# Mutating a nanobody against a Clupeocephala galectin

The target is a galectin from Clupeocephala, or possibly one domain of it: MVFTVKDMTFKAGQELTISGKPKSGCSLFSINIGHDADNIALHFNPRFNYKSDSNIIICNSNQGGWGQEQREHSFPFDQDESFKVVFTFNNDQFYIKLPNGTMLSFPNRFGDDGFKHIDVQGDVKVQGIKIK

The starting nanobody, numbered sequentially along its chain, is: QVQLQESGGGLVQAGGSLRLSCAASGTTSSIVRMGWYRQAPGKERELVAGITREGRPAYADSVKSRFTISRDNAKNTVYLQMNSLKPEDTAVYYCAADVNRFLPDVYWGQGTQVTVSS

Predicted structure:
């Protein structure tokens, strides 16, 4: 499933909050931040079960192809349970606050201070999207 | 299912040029991006260049201005023109085809060796 947010720009220093609920049987979902579908600065991808991955978060970027994965074993997500994830960034780093309060970082490989493309992919019910 | 056939690798002196080709077959309508990755011994595979179905290229900083990616839609083929080659470009070059814009659902070629001698 694809859920694209239109008419929102996420700028350095702002907080993007995504609230959602993975459906029963959800294998994986992703939250993607970038300039468009072909230019993703942050691919935030919790995987319950996908190929050889189990209960792991994958972070990556995509511009002309997938970059190098960053793998995180803190996994505070459950099917059928609502979550809240908070994103912020500067020109050097994204910061991701997980539902359990763990803070992840991922390099801002594009180095930009604004992104107009936000989407949510997979078997997840989006409950809210807010920039402040 | 997508199959990728690479050609054009070889041995070349520093400052020289090579052109790599990658022909795709199978369910090619599912391909959203094609590109080239490379892997030198003891290093991780890295993205070199990619091109979307719409023809938009992207390049790694290390090869910008020296390499050009292009595609021939009628042949389902992408090319990598590599100019001003340096010894640090020595690697196995892999063609890749992305069949999902949102997940790393990628088909790979077998790889072709490029060796740049000083």
């Amino acid at each position: 499933m694809v859920f694209t947010v239109k008419d929102m720009t996420f700028k350095a220093g702002q907080e993007l909050t995504i609230s959602g609920k993975p459906k029963s049987g959800c294998s994986l979902f992703s939250i993607n931040i970038g300039h468009d579908a072909d230019n993703i600065a942050l691919h935030f991808n919790p995987r319950f079960n996908y190929k050889s991955d189990s209960n792991i978060i994958i972070c990556n970027s995509n511009q002309g192809g997938w970059g190098q994965e960053q793998r995180e074993h803190s996994f505070p997500f459950d099917q059928d349970e609502s979550f809240k994830v908070v994103f912020t960034f500067n020109n050097d780093q994204f910061y991701i606050k997980l539902p359990n309060g763990t803070m992840l970082s991922f390099p801002n490989r594009f180095g930009d201070d604004g992104f107009k493309h936000i989407d949510v992919q997979g078997d997840v019910k989006v409950q809210g999207i807010k920039i402040k | 299912q997508v199959q990728l056939q690479e050609s054009g690798g070889g041995l070349v002196q520093a400052g020289g040029s090579l052109r790599l080709s990658c022909a795709a077959s199978g369910t090619t309508s599912s391909i959203v991006r094609m590109g080239w990755y490379r892997q030198a011994p003891g290093k991780e595979r890295e993205l070199v260049a990619g091109i979307t179905r719409e023809g938009r290229p992207a390049y790694a900083d290390s090869v910008k201005s020296r390499f050009t990616i292009s595609r021939d839609n009628a042949k389902n083929t992408v090319y990598l023109q590599m100019n001003s080659l340096k010894p640090e470009d020595t690697a196995v070059y892999y063609c890749a085809a992305d069949v999902n814009r949102f997940l790393p659902d990628v088909y790979w070629g077998q790889g072709t060796q490029v060796t740049v001698s000083s």

All structures and binding effects described here are predicted by computation rather than measured in a laboratory.

1. The first design makes R101Y and P104E in the binder's CDR3 loop, and computed binding goes down sharply. R101 forms a salt bridge with target D38, which a neutral tyrosine cannot replace. E104 keeps the proline's contact with target W66 and hydrogen-bonds to N60, but puts its negative charge near the target's E69. Either the lost attraction or the new repulsion could be responsible, and the starting nanobody remains the running best.

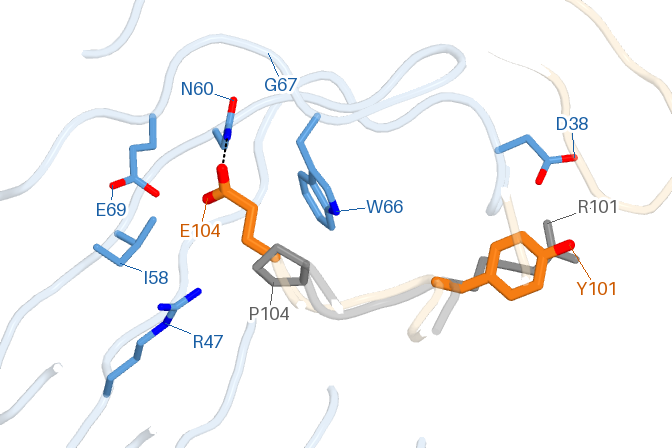
R101Y and P104E are shown with target D38, N60, W66 and E69, with old side chains in gray, new ones in orange and target residues in blue. Only one of the repeated predictions is pictured each time, with dashes for its possible hydrogen bonds; the discussion ignores those that don't recur across predictions.

2. R33N in CDR1, together with R101K, is predicted to diminish binding greatly. The original arginines lie against target G64 and pair with target D38, respectively. Lysine keeps the positive charge, though with less reach and fewer hydrogen-bonding options. The mutant has no reliable modelled pose, however, so its contacts cannot explain the loss.

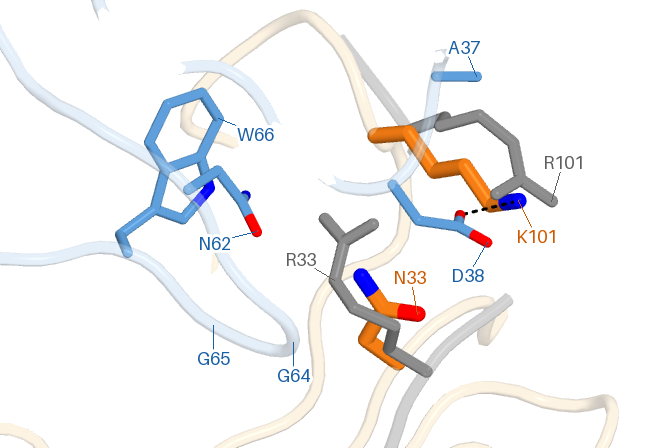
R33N and R101K are shown with target A37, D38 and G64.

3. With F102R and P104G in CDR3, predicted binding is much weaker. R102 rests against target Q121 as the phenylalanine does, but G104 nearly loses the proline's contact with target W66. New hydrogen bonds from the loop to target R47 and Y50 do not compensate. Replacing proline with glycine may cost both packing surface and loop rigidity, though the arginine could also contribute.

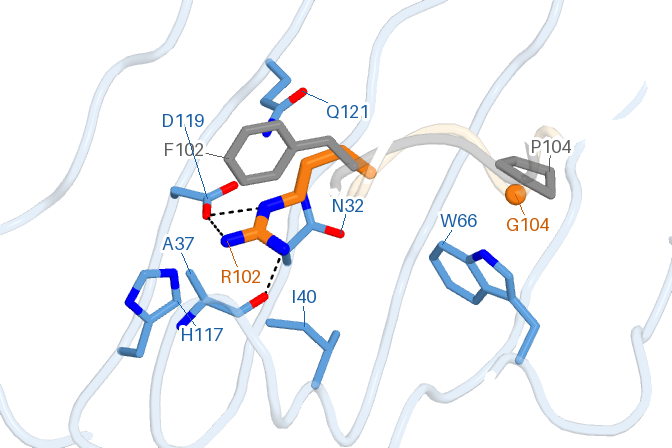
F102R and P104G are shown with target A37, W66 and Q121.

4. Combining D98I and F102H in CDR3 has a strongly negative predicted effect. In the running best, D98 grazes target N62, G65 and W66, while F102 leans on Q121. No dependable pose emerges for the mutant, leaving the cause unresolved.

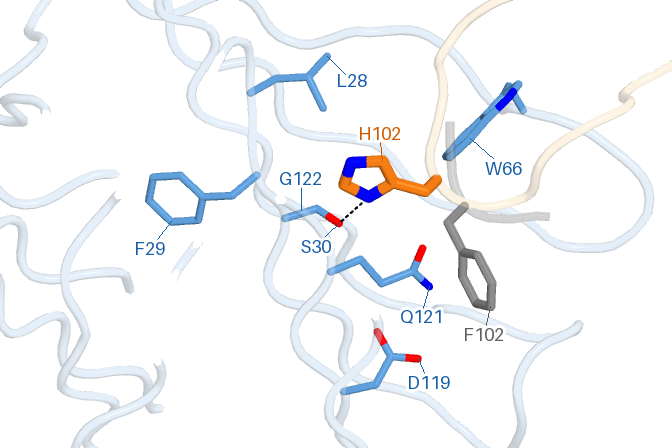
F102H is shown with target L28, W66 and Q121.

5. R33Q with F102M is expected to reduce affinity. Q33 keeps the arginine's contact with target G64 and adds hydrogen bonds to that residue's backbone and to N62. M102 still meets target Q121. The contacts do not account for the decline, a reminder that extra hydrogen bonds need not improve a design.

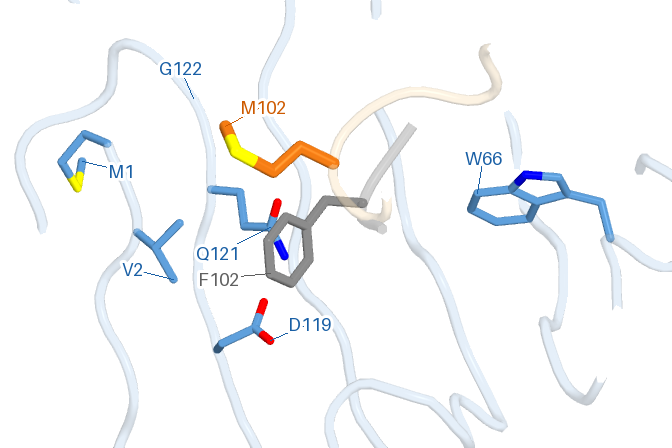
F102M is shown with target W66, D119 and Q121.

6. P104F and V106M, both in CDR3, are predicted to boost binding. F104 covers target E69 as well as W66, and its backbone hydrogen-bonds to R47. M106 settles against W66, which the shorter valine only brushes. Binder D98 and D105 also gain hydrogen bonds to target W66 and Y50, while framework E44 loses its bond to Q68. Larger nonpolar side chains plausibly bury more of the tryptophan, though neither mutation can take the credit alone. Both carry forward into the new running best.

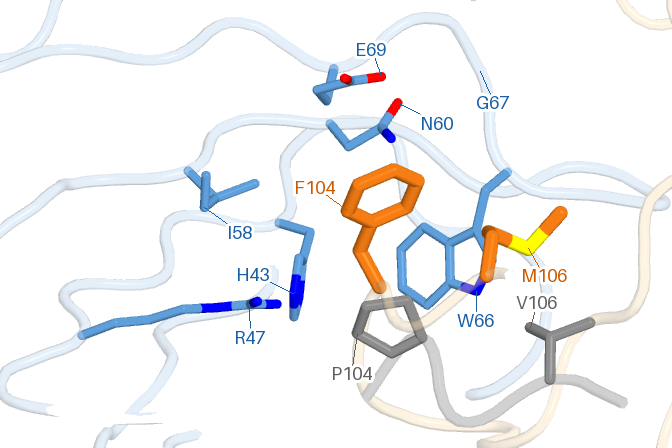
P104F and V106M are shown with target R47, I58, W66 and E69.

7. Computed binding goes down with F102Y and M106N. Y102 rests on target A37, one of several residues that F102 touches only lightly in the running best. N106 stays against target W66. A short polar amide may cover an indole ring less well than methionine does, but the tyrosine's share of the loss is unknown.

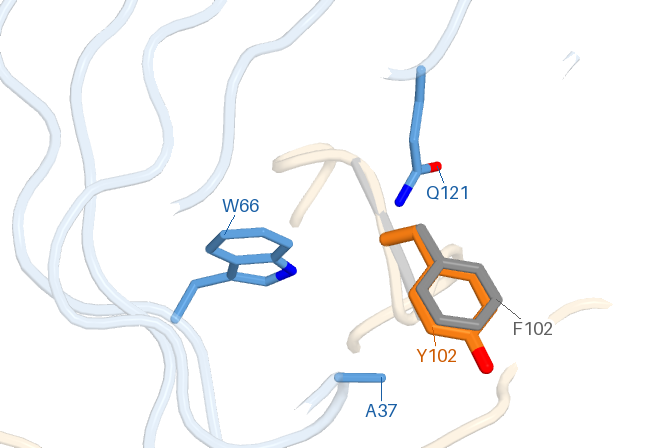
F102Y is shown with target A37, W66 and Q121.

8. The CDR3 pair N100V and M106W is expected to reduce affinity substantially. Before mutation, N100 just reaches target W66 and M106 sits against it. Tryptophan might be too bulky, or valine might disturb the loop, but without a trustworthy pose neither idea can be checked.

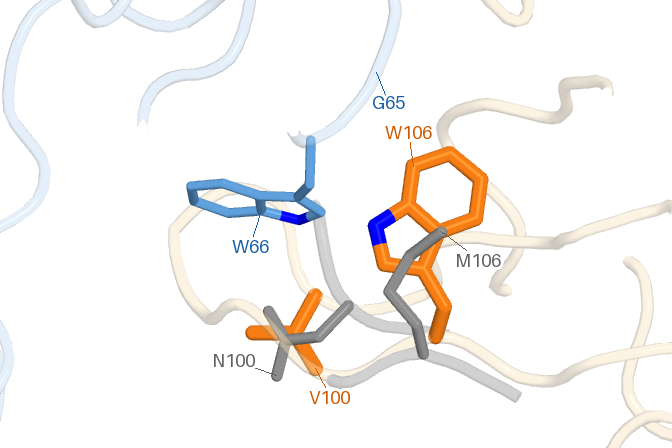
N100V and M106W are shown with target G65 and W66.

9. A58Y, a single mutation in CDR2, makes predicted binding stronger. The alanine hardly reaches target G64, whereas the tyrosine lies against both Q63 and G64. Glycine has no side chain to shield its backbone, so a flat ring can approach closely, which likely explains the gain. Y58 joins the running best.

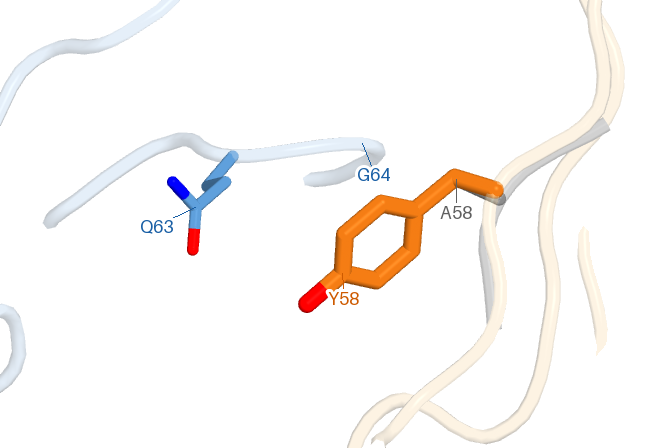
A58Y is shown with target Q63 and G64.

10. For Y58N with D98H, the predicted effect is negative. N58 hydrogen-bonds to the backbone of target G64 but gives up the tyrosine's contact with Q63. H98 presses against target G65 and W66 and, like the aspartate, hydrogen-bonds to W66. Meanwhile binder R33 loses its contacts with target N62 and G65, and L47 also loses G65. The missing ring, crowding by histidine, or both may be at fault.

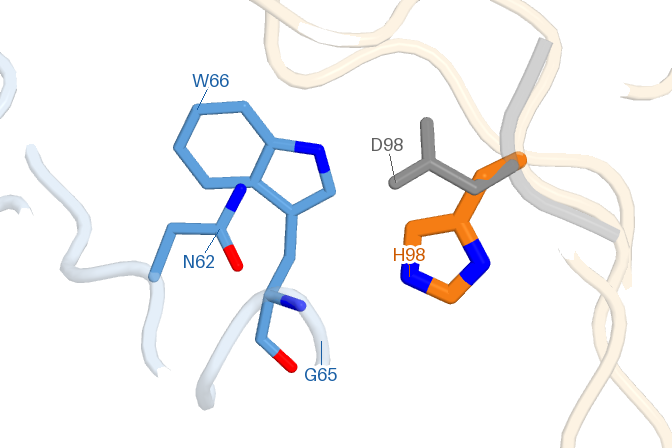
D98H is shown with target N62, G65 and W66.

11. Y58Q and D98W are predicted to diminish binding severely. Q58 touches target G64 but no longer Q63. W98 lies against target G65 and W66 without the aspartate's hydrogen bond, and binder R33 shifts from N62 and G65 to the backbone of G64. As in design 10, removing the ring at 58 while enlarging 98 fares poorly, and the two effects cannot be separated.

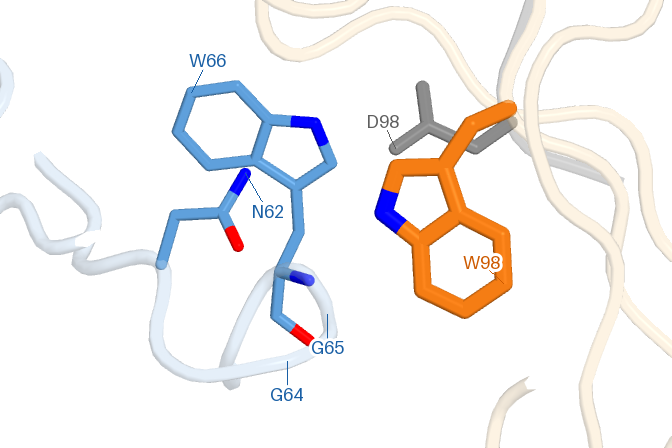
D98W is shown with target N62, G64, G65 and W66.

12. G50S in CDR2, paired with D98V, is expected to enhance affinity. Where the glycine makes only slight contact, the serine hydroxyl can hydrogen-bond to the backbone of target G64. V98 gives up the aspartate's bond to target W66 and scarcely touches it. Binder R33 again trades N62 and G65 for the G64 backbone, and D105 comes to rest on target K51. The serine's bond is a plausible source of the gain, although valine might help by removing a partly buried charge. Both mutations enter the running best.

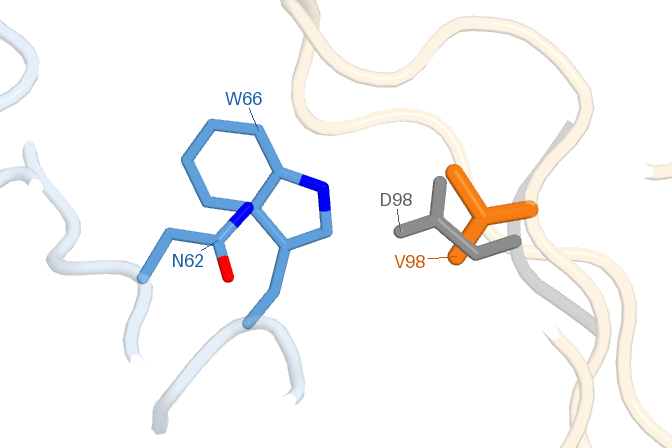
D98V is shown with target N62 and W66.

13. With L103D alone in CDR3, computed binding goes down steeply. The leucine nestles against target L28 and Y50. The mutant yields no reliable pose, but a carboxylate would probably be a poor partner for these largely nonpolar side chains and costly to strip of water.

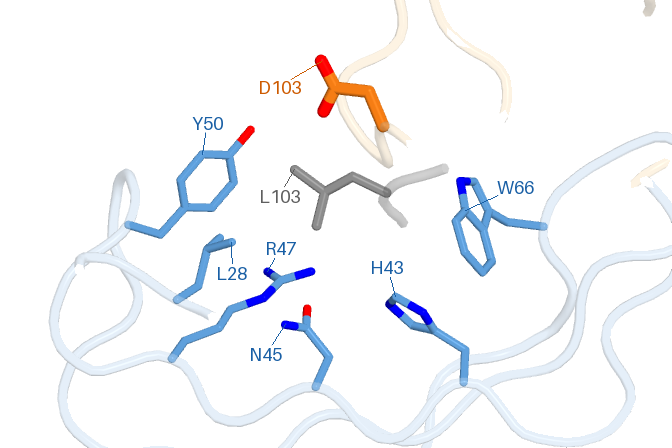
L103D is shown with target L28, R47 and Y50.

14. L103W leaves predicted binding far weaker. The tryptophan keeps target L28 and spreads over F29, S30, Q121 and G122, but loses the leucine's contact with Y50. Binder F104 gains a backbone hydrogen bond to target H43. Taken with design 13, this suggests that the site needs leucine's size and shape as well as its nonpolar character.

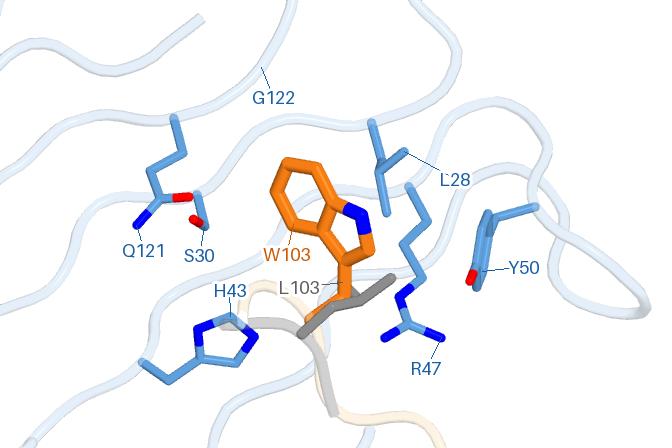
L103W is shown with target L28, S30, Y50, Q121 and G122.

15. The predicted effect of N100I alone is large and negative. The asparagine has only a glancing contact with target W66, and the mutant cannot be placed with confidence, so contacts offer no explanation. Valine at this position also accompanies a large predicted loss in design 8. Both replacements are nonpolar and branch close to the backbone, so they may disrupt a CDR3 shape that asparagine supports.

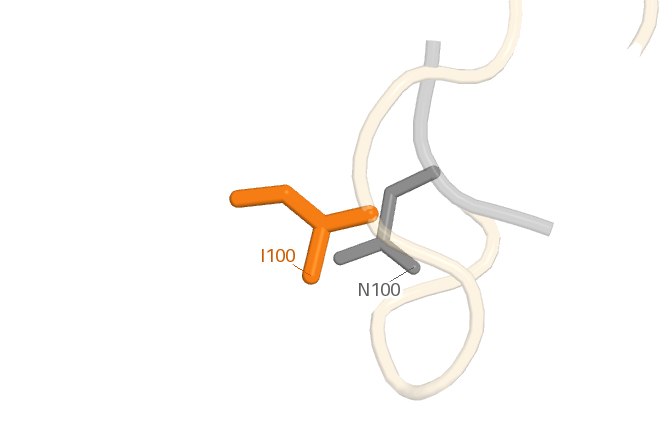
N100I is shown with no target residue near enough to be drawn.

The best design overall is design 12, carrying G50S, A58Y, D98V, P104F and V106M. Its modelled interface is confident, and its predicted binding is much stronger than that of the starting nanobody.

Its sequence is: QVQLQESGGGLVQAGGSLRLSCAASGTTSSIVRMGWYRQAPGKERELVASITREGRPYYADSVKSRFTISRDNAKNTVYLQMNSLKPEDTAVYYCAAVVNRFLFDMYWGQGTQVTVSS

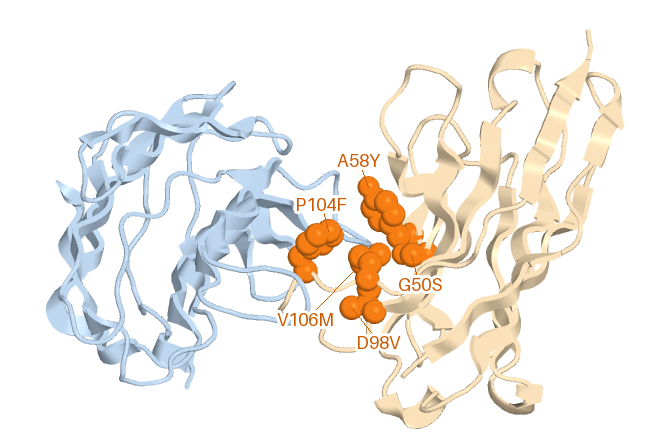
The whole final complex is shown with the target in pale blue, the binder in pale orange and side chains that differ from the start as orange spheres.

The predictions favor a binder that wraps the target's loop from Q63 to W66. Target W66 suits sizeable nonpolar partners: binder F104, which also reaches I58 and E69, and M106. The loop's backbone suits hydrogen-bond donors, with binder R33 and S50 bonding to G64 and framework Y37 to W66. An aromatic ring at binder position 58 covers Q63 and G64, and framework L47 lies against G64 and G65.

Around that loop, the favored binder matches charges and shapes. Its R101 pairs with target D38, and its D105 pairs with K51 and hydrogen-bonds to Y50. Leucine at 103 fits against target L28 and Y50, and phenylalanine at 102 meets Q121, although replacements for F102 and both arginines appear only alongside other mutations.

The predictions argue most directly against aspartate or tryptophan at binder position 103 and isoleucine at 100, where asparagine is best kept despite its slight contact. With less certainty, they also discourage an acid or glycine at 104, side chains larger than valine at 98, and trading the ring at 58 for a polar amide.